Sequential edits to a minibinder against an acyl-CoA thioesterase

The target was an acyl-CoA thioesterase from an Acidobacteriota bacterium.

Target sequence: MAAGSGWRDGWYIVPWQVIFRDIDTFGHVNNAVYFTYFEWARTSMWLELTGGSKSTDVSFIVVRAECDFRQQISMEPIEIRVRIGDMRTTAFDTHYEIRTSNGQQIAAIGKVVVVLFDWKKQMKTAITDELRKKVRLFQKEAE

Starting minibinder sequence: MKRYIVMRLRVRDENGKTKTKTKKVELKEGDTYRDHQILMDKMAEFIKKNPYIEYVSFELVED

Computed backbone of the complex, before any changes:
């Protein structure tokens, strides 16, 4: 869990300091790296939702992803925000914002659709009612 | 049934004109949903050829 991560304003928020490796030759974050930021935030949120309990055989398969790039990001502090949207049987939407200027400016808006997959069984796995309740609780309480 | 990754870009040229580009890549037999690395590599290559990207998406599609 990254230091300072947590639920706030209806989002799970991961603070991050952009590092030199993320920067292209023009001094800005490479657009492909934004999806790495999304993945990191999603994984951090997931670990908190599951209580850090091991389900080492279950992971995410990305079936759709998109990003709207609004502002370039330099080597600066950012917030990577994630929340869960529509939840289906084995799939759910995740929504993202990357914010600069201490959370005051949106630099990118993203969406990733994921499927829960059990790698040992080689099959999709259902989102449990318990997890659905936790998602609603944490996102509602974050206001 | 054939599976594809469909990638779409919206780019802005040096004159400020917006263009949409689409690339469809067939997934080979034996490829799995776990091929996120292949997807990321393909997207990174596509992005590298197109400065000033406003929007990108990719999606797994079956025919």
């Amino acid at each position: 869990m990254a230091a300072g991560s947590g639920w706030r304003d209806g989002w799970y928020i991961v603070p991050w300091q952009v590092i030199f490796r993320d920067i292209d030759t023009f001094g800005h974050v490479n657009n492909a790296v934004y999806f790495t930021y999304f993945e990191w935030a999603r994984t951090s949120m997931w670990l908190e939702l599951t209580g850090g309990s091991k389900s080492t055989d279950v992971s995410f398969i990305v079936v759709r992803a998109e990003c709207d790039f609004r502002q370039q990001i330099s080597m600066e502090p950012i917030e990577i925000r994630v929340r869960i949207g529509d939840m289906r049987t084995t799939a759910f939407d995740t929504h993202y914002e990357i914010r600069t200027s201490n959370g005051q400016q949106i630099a990118a808006i993203g969406k990733v659709v994921v499927v829960l997959f059990d790698w040992k069984k080689q099959m999709k796995t259902a989102i449990t009612d318990e997890l659905r309740k936790k998602v609603r609780l944490f996102q509602k309480e974050a206001e | 049934m054939k599976r594809y990754i469909v990638m779409r870009l919206r780019v802005r040229d040096e004159n400020g004109k917006t263009k949409t580009k689409t690339k469809k890549v067939e997934l080979k037999e034996g490829d799995t949903y776990r091929d996120h690395q292949i997807l990321m590599d393909k997207m990174a290559e596509f992005i590298k050829k197109n400065p000033y990207i406003e929007y990108v998406s990719f999606e797994l599609v079956e025919d």

All structures and binding outcomes described here were predicted by computation, and none was measured.

(1) The edit p.Leu60Met, in the binder's third strand, was predicted to be neutral relative to the starting design, which remained the baseline. Leucine and methionine both made a backbone hydrogen bond with target Val63. Because this bond joins main-chain atoms, it probably depended little on the side chain.

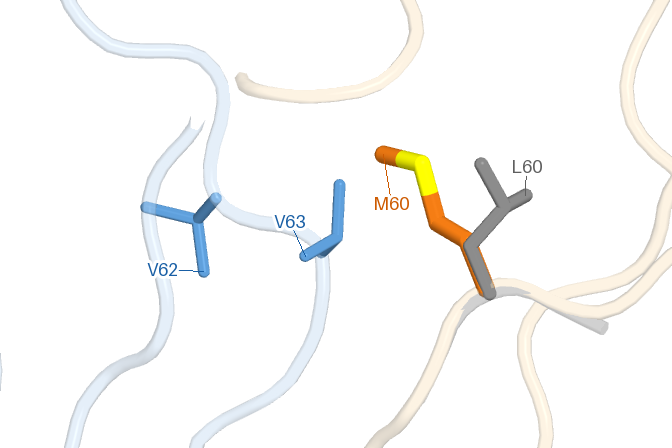
Close-up of p.Leu60Met with target Val62 and Val63, showing the old side chain in gray, the new one in orange and target residues in blue. The close-ups each come from a single predicted structure, whose polar contacts are dashed; only those that persist from model to model count as bonds in the text.

(2) In the same strand, p.Tyr55Val was computed to be strongly unfavorable and was discarded. Binder Tyr55 had hydrogen-bonded to target Glu66 and lain against Glu66, Cys67 and Asp68. The mutant could not be placed reliably on the target, so its contacts were unknown. A short, branched side chain may be a poor substitute for a flat ring over this stretch.

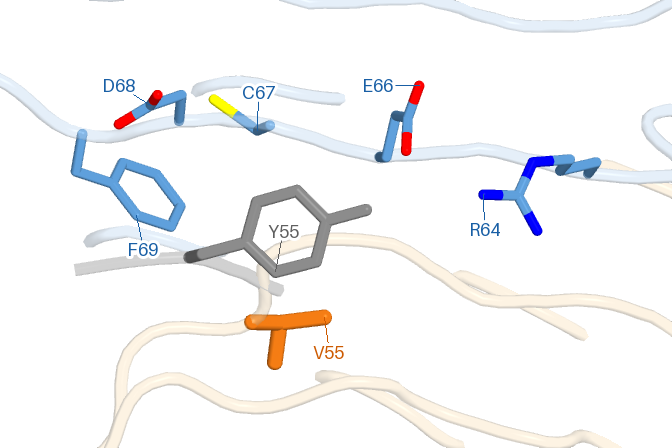
The edit p.Tyr55Val, overlaid on the baseline pose, with target Glu66, Cys67 and Asp68.

(3) With p.Arg34Glu, in the first helix, the modelled interface neither improved nor deteriorated, and the baseline was kept. Glutamate rested against target Trp119 as arginine had, although binder Tyr33 lost its contact with target Ile61. The sign of the charge here appeared to matter little.

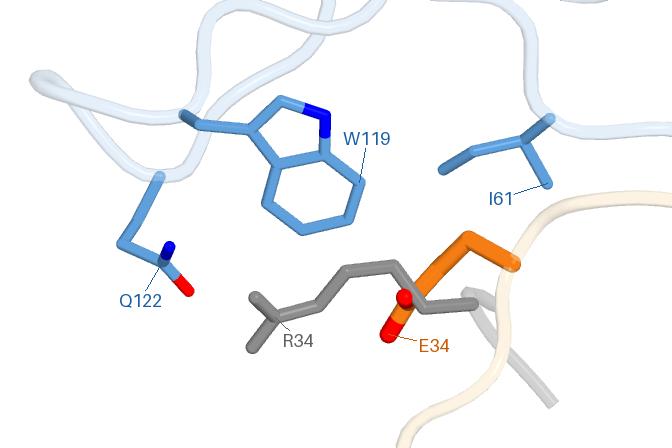
The edit p.Arg34Glu beside target Ile61, Trp119 and Gln122.

(4) The third-strand mutant p.Glu54Arg/p.Phe58Tyr was predicted to be deleterious and was dropped. The backbone hydrogen bonds to target Phe69 and Ala65 persisted. The ring at position 58 still touched target Ala65 but exchanged Phe35 for Val62. An added hydroxyl may suit this nonpolar patch poorly, although neither edit was tested alone.

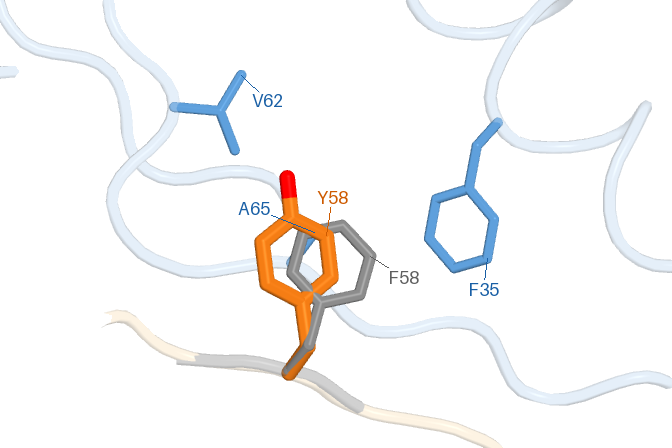
The edit p.Phe58Tyr among target Phe35, Val62 and Ala65.

(5) For p.Ile47Gln/p.Ile53Val/p.Glu54Arg/p.Leu60Lys, the modelled interface deteriorated, and the baseline stood. In the helix, binder Ile47 had contacted target Asn31 and Ala32, whereas glutamine lay against Asn30 and Asn31. Binder Val53, in a loop, still touched target Phe69, and both edited strand positions kept their backbone bonds. Binder Lys60 added packing against target Val62 and a hydrogen bond to its backbone, while binder Tyr33 lost target Ile61. Removing a hydrophobic side chain from position 47 was one plausible cause among several.

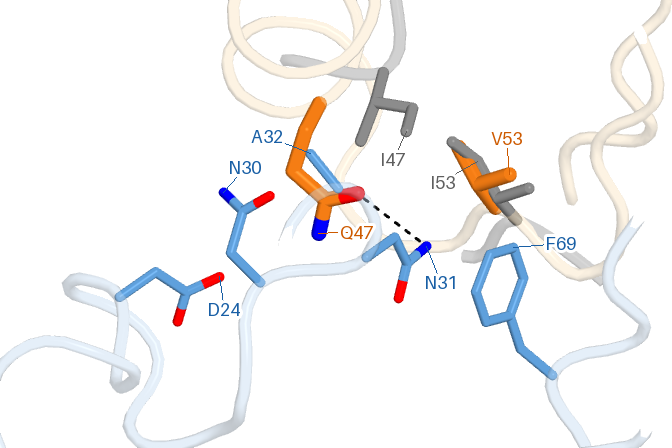
The edits p.Ile47Gln/p.Ile53Val with target Asn30, Asn31, Ala32 and Phe69.

(6) The strand edit p.Ser57Val was computed to be favorable, and this mutant became the baseline. Serine had touched only target Glu66, while valine also reached Arg64. Valine favors strand geometry and can lie against the aliphatic stems of charged side chains, and either property may have contributed.

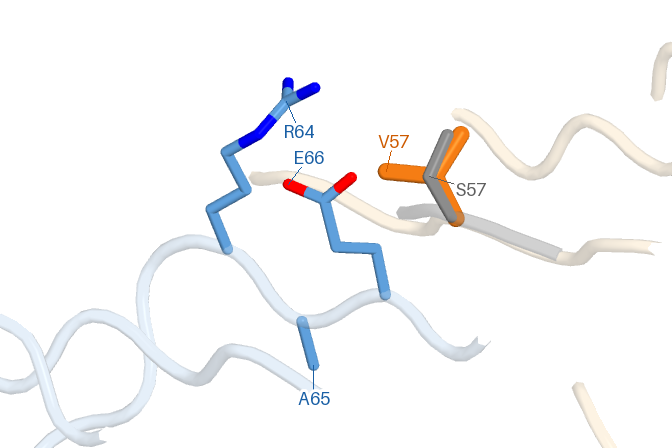
The edit p.Ser57Val opposite target Arg64, Ala65 and Glu66.

(7) The pair p.Met40Phe/p.Glu59Tyr was computed to be unfavorable and was not retained. Helix position 40 contacted target Phe35 with either side chain. In the strand, binder Tyr59 still lay against target Arg64 but could not reproduce the glutamate's salt bridge. Loss of that charge pair was a likely cause, though the bulkier residue at position 40 could not be excluded.

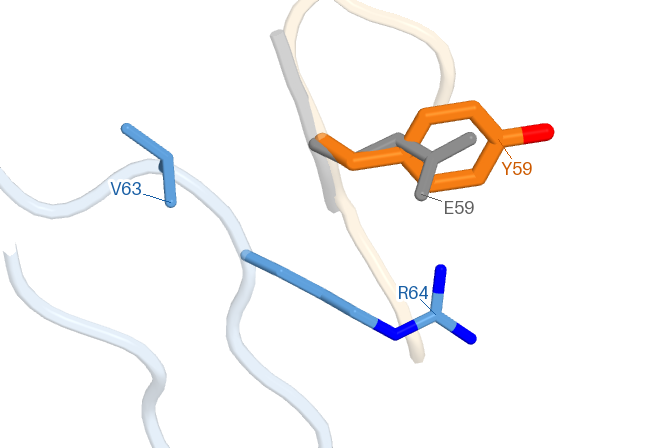
The edit p.Glu59Tyr with target Val63 and Arg64.

(8) A charge reversal in the helix, p.Lys49Glu, was predicted to be neutral and was not adopted. Neither residue made a persistent contact with the target, consistent with a position outside the interface.

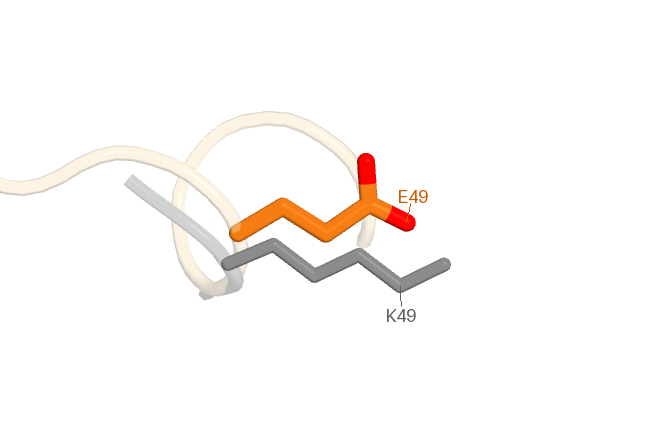
The edit p.Lys49Glu, with no target residue near enough to be drawn.

(9) The edit p.Arg34Lys left the modelled interface about as good as before, so arginine was kept. In this baseline, binder Arg34 only grazed target Ile61 and Trp119, and lysine formed no lasting contact. Together with mutant 3, this suggested that position 34 contributed little.

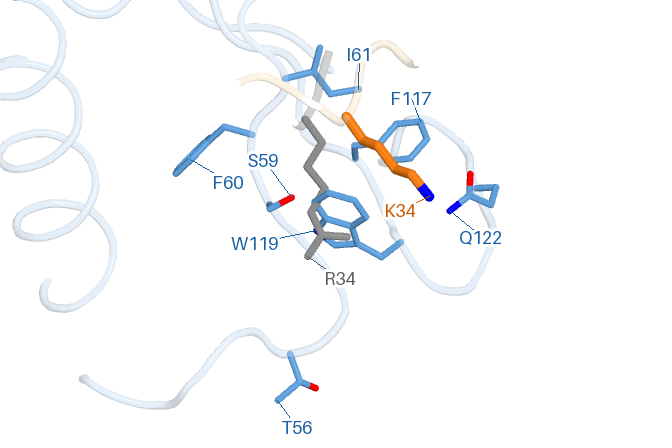
The edit p.Arg34Lys near target Ile61, Phe117 and Trp119.

(10) With p.Val56Ala, in the third strand, the modelled interface improved, and the edit joined p.Ser57Val in the baseline. Alanine preserved the backbone hydrogen bond with target Cys67 and the contact with Phe69, but no longer reached Phe35. The lost contact does not itself explain the gain. One possibility is that a smaller residue let the strand settle more comfortably beside these aromatic rings.

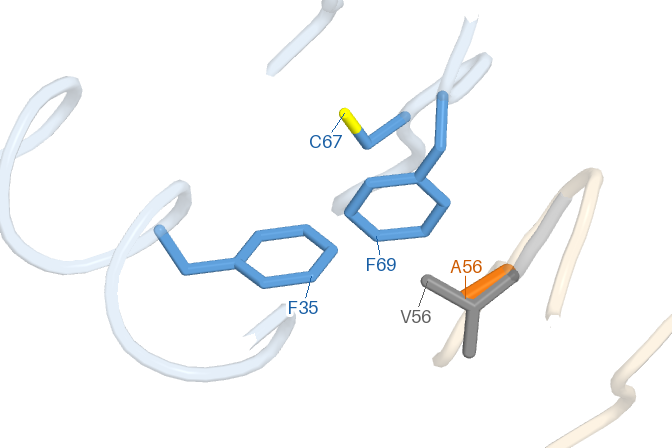
The edit p.Val56Ala with target Phe35, Cys67 and Phe69.

(11) The mutant p.Tyr33Thr/p.His36Tyr/p.Glu54Asn/p.Tyr55Phe was predicted to be neutral, and none of its edits was kept. Binder Phe55 covered target Glu66, Cys67 and Asp68 without the tyrosine's hydrogen bond. Binder Tyr36 likewise stayed against target Glu39 and Val62 without the histidine's bond to Glu39. Position 54 retained its backbone bond, position 33 lost a marginal contact with target Trp119, and binder Ile53 gained target Asn31. Read alongside mutant 2, this suggested that the ring at position 55 mattered more than its hydroxyl, although the edits could have offset one another.

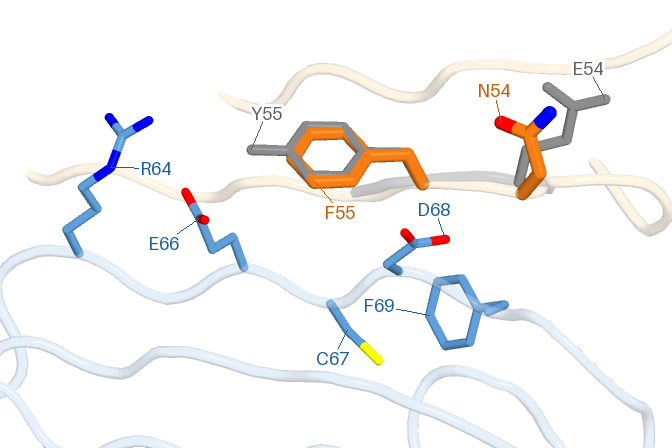
The edits p.Glu54Asn/p.Tyr55Phe along target Glu66, Cys67, Asp68 and Phe69.

(12) No appreciable change was computed for p.Glu54Ile/p.Leu60Met, and the baseline stood. The backbone bonds to target Phe69 and Val63 survived, although methionine lacked the packing on Val63 that leucine made in this baseline. Position 54 had now held its bond as glutamate, arginine, asparagine and isoleucine, implying a mainly backbone role.

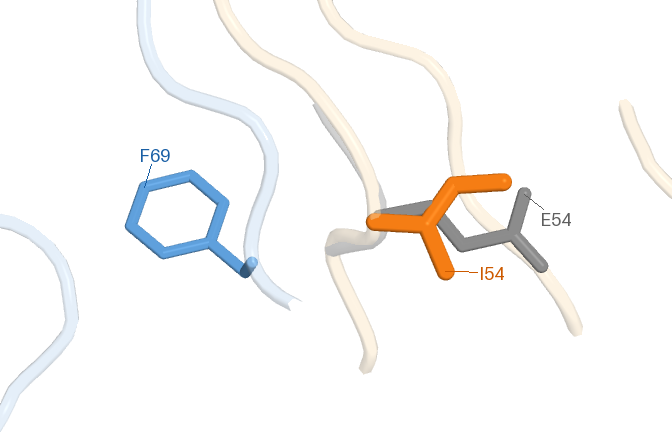
The edit p.Glu54Ile next to target Phe69.

(13) The helix edit p.Ile47His was predicted to be deleterious and was discarded. Histidine gave up the isoleucine's packing on target Asn31 and Ala32, instead touching Asp24 and Asn30 and hydrogen-bonding to Asp24 and Asn31. Polar groups must shed water to form such bonds, which may therefore have failed to repay the lost nonpolar contact. Glutamine had similarly lost target Ala32 in mutant 5.

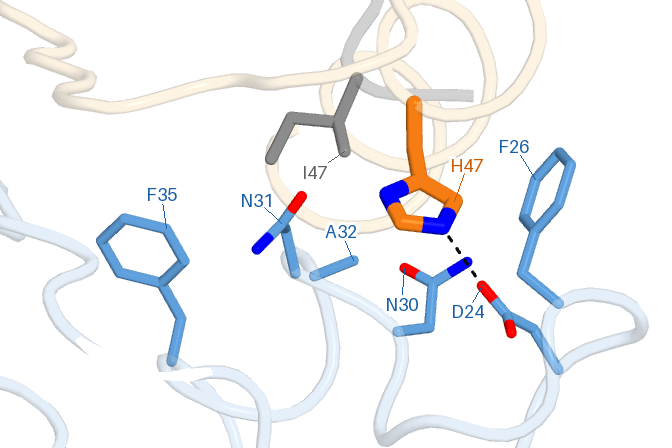
The edit p.Ile47His among target Asp24, Asn30, Asn31 and Ala32.

(14) The modelled interface deteriorated with p.Ile47Trp/p.Leu60Met, which was not carried forward. Tryptophan kept the contacts with target Asn31 and Ala32 and extended to Phe35 and Phe69. Methionine again retained only the backbone bond with target Val63. Since p.Leu60Met had been tolerated in mutants 1 and 12, tryptophan was the likelier cause, perhaps because it was too bulky for the site despite its wider contacts.

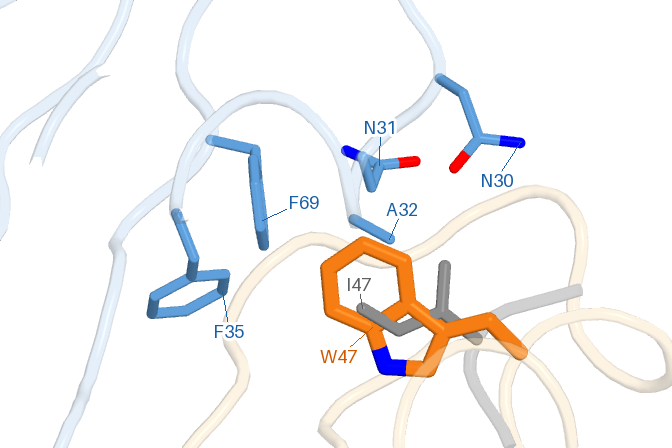
The edit p.Ile47Trp with target Asn31, Ala32, Phe35 and Phe69.

(15) The combination p.Thr32Asp/p.Ile53Val/p.Ala56Leu/p.Leu60Ala was computed to be highly unfavorable and was dropped. Binder Leu56 regained the contact with target Phe35 that valine had once made, and binder Ala60 lost its packing on target Val63, with both backbone bonds intact. Position 32 lost a glancing contact with target Trp119, while position 53 still touched Phe69. Binder Arg34 and Phe58 gained target Ile61 and Val62, respectively. Crowding at position 56 would agree with mutant 10, but its share of the effect was not isolated.

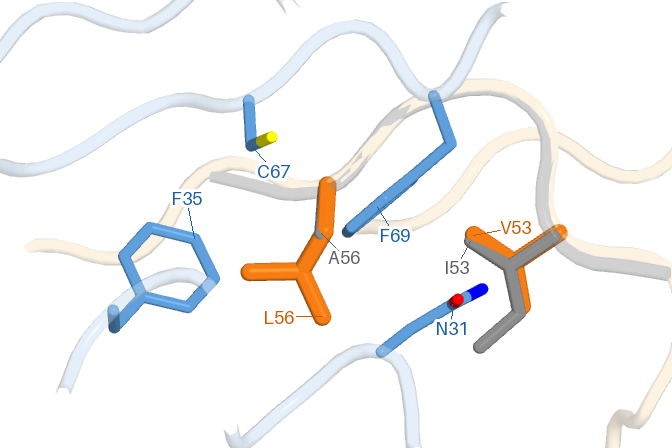
The edits p.Ile53Val/p.Ala56Leu with target Asn31, Phe35, Cys67 and Phe69.

(16) Tested alone, p.His36Tyr was predicted to be neutral, and histidine stayed in the baseline. Both rings lay against target Glu39 and Val62, but only histidine hydrogen-bonded to Glu39. That bond appeared dispensable, as in mutant 11.

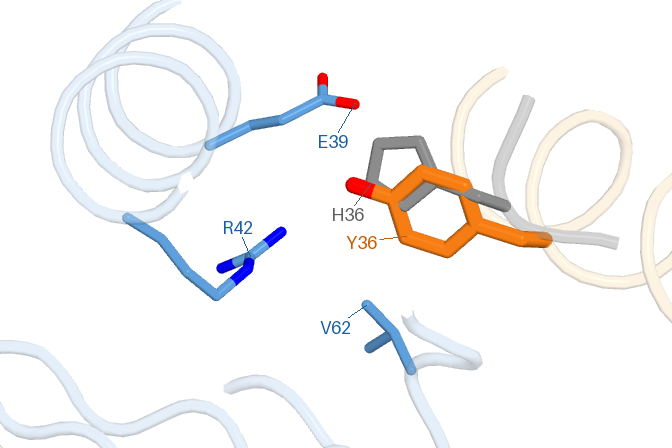
The edit p.His36Tyr beside target Glu39, Arg42 and Val62.

(17) The helix mutant p.His36Ser/p.Ile47Leu was predicted to be beneficial and became the baseline. Binder Ser36 left target Glu39, touched Ile61 and hydrogen-bonded to the backbone of Val62. Binder Leu47 retained target Asn31 and Ala32 and added Phe35. Elsewhere, binder Tyr33 and Leu39 gained target Phe117 and Val63, respectively, while binder Ala56 lost target Phe69. A small residue at position 36 and a reshaped aliphatic one at 47 may have seated the helix more closely, but neither could be credited separately.

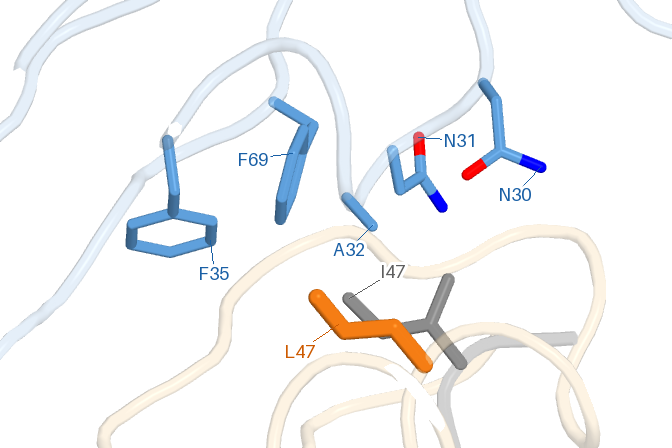
The edit p.Ile47Leu with target Asn31, Ala32 and Phe35.

(18) With p.Met40Leu/p.Lys48Asn/p.Pro51Lys/p.Tyr55His, the modelled interface improved, and all four edits entered the baseline. Binder Leu40 packed against target Val62, which methionine had only brushed. Binder Asn48 hydrogen-bonded to target Asn30 from a previously unengaged position, and binder Lys51, in a loop, just reached target Phe26. Binder His55 traded the tyrosine's packing and its bond to target Glu66 for a hydrogen bond to the backbone of Cys67, while binder Val57 lost target Arg64. The new contacts may have outweighed these losses, though individual contributions were unresolved.

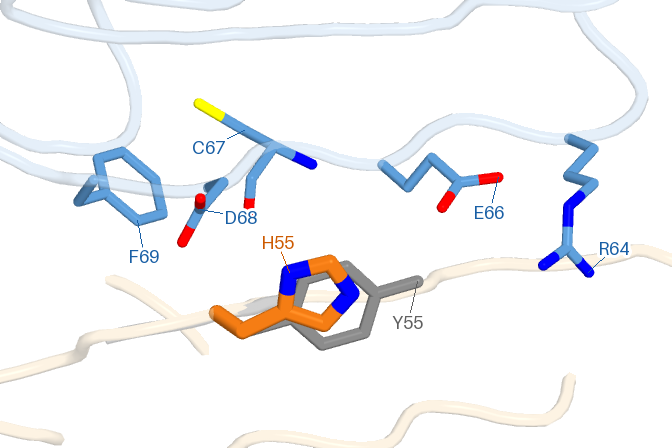
The edit p.Tyr55His opposite target Glu66, Cys67 and Asp68.

(19) The mutant p.Ser36Arg/p.Leu40Glu/p.Ala44Leu/p.Val57Ile was predicted to be severely deleterious and was discarded. Binder Arg36 formed a salt bridge with target Glu39 but gave up the serine's contacts with Ile61 and Val62. Binder Glu40 lost the packing on target Val62 and brought a negative charge close to Glu39. Binder Leu44 pressed against target Ala32, which alanine had only grazed, and position 57 still touched target Glu66. Binder His55 gained packing on target Cys67, while binder Asn48 lost its bond to target Asn30. Charge repulsion and added bulk along the helix were plausible causes that could not be separated.

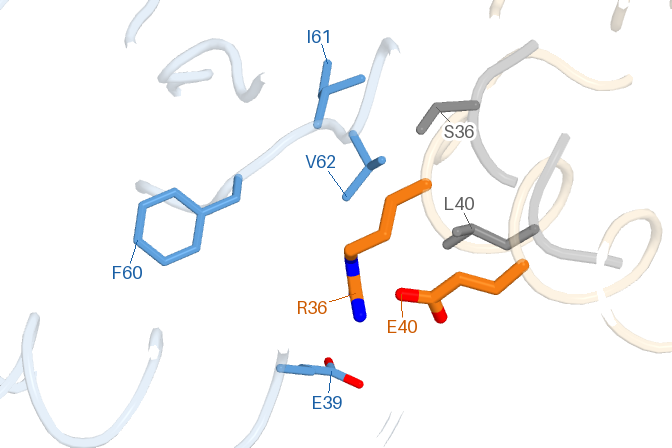
The edits p.Ser36Arg/p.Leu40Glu with target Glu39, Ile61 and Val62.

The best design overall was mutant 18, which carried p.His36Ser/p.Met40Leu/p.Ile47Leu/p.Lys48Asn/p.Pro51Lys/p.Tyr55His/p.Val56Ala/p.Ser57Val. Its interface was modelled with confidence and was computed to be far more favorable than that of the starting design.

Final sequence: MKRYIVMRLRVRDENGKTKTKTKKVELKEGDTYRDSQILLDKMAEFLNKNKYIEHAVFELVED

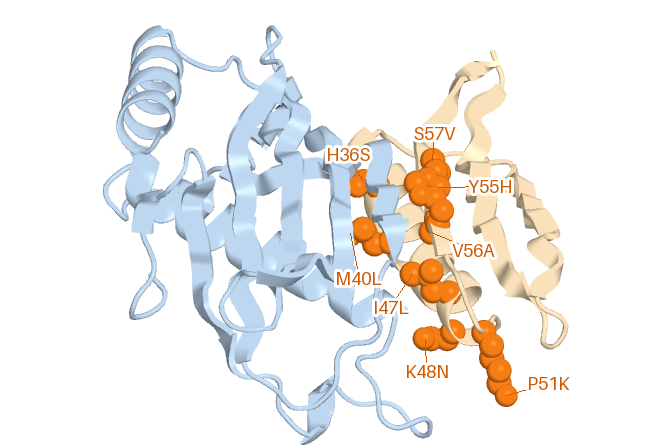
The whole final complex, with the target in pale blue, the binder in pale orange and side chains that differ from the start as orange spheres.

Taken together, the predictions favored a binder strand paired with the target's strand through backbone hydrogen bonds, from positions 54, 56, 58 and 60 to target Phe69, Cys67, Ala65 and Val63. Single edits supported a small residue at 56 and valine over serine at 57. Position 55 appeared to need a ring. Combined edits pointed, less firmly, to phenylalanine at 58 against target Phe35 and glutamate at 59 opposite target Arg64.

On the helix, the predictions favored a medium-sized aliphatic residue at 47, against target Asn31, Ala32 and Phe35. Serine at 36 and leucine at 40, both meeting target Val62, and asparagine at 48, bonded to target Asn30, were supported only in combination. Binder Thr32, Tyr33, Leu39, Met43 and the loop residue Ile53 completed the packing, while positions 34 and 49 tolerated charge reversal. The predictions disfavored valine at 55 and polar or very large residues at 47 and, with less certainty, bulk at 56 and an acidic residue at 40 near target Glu39.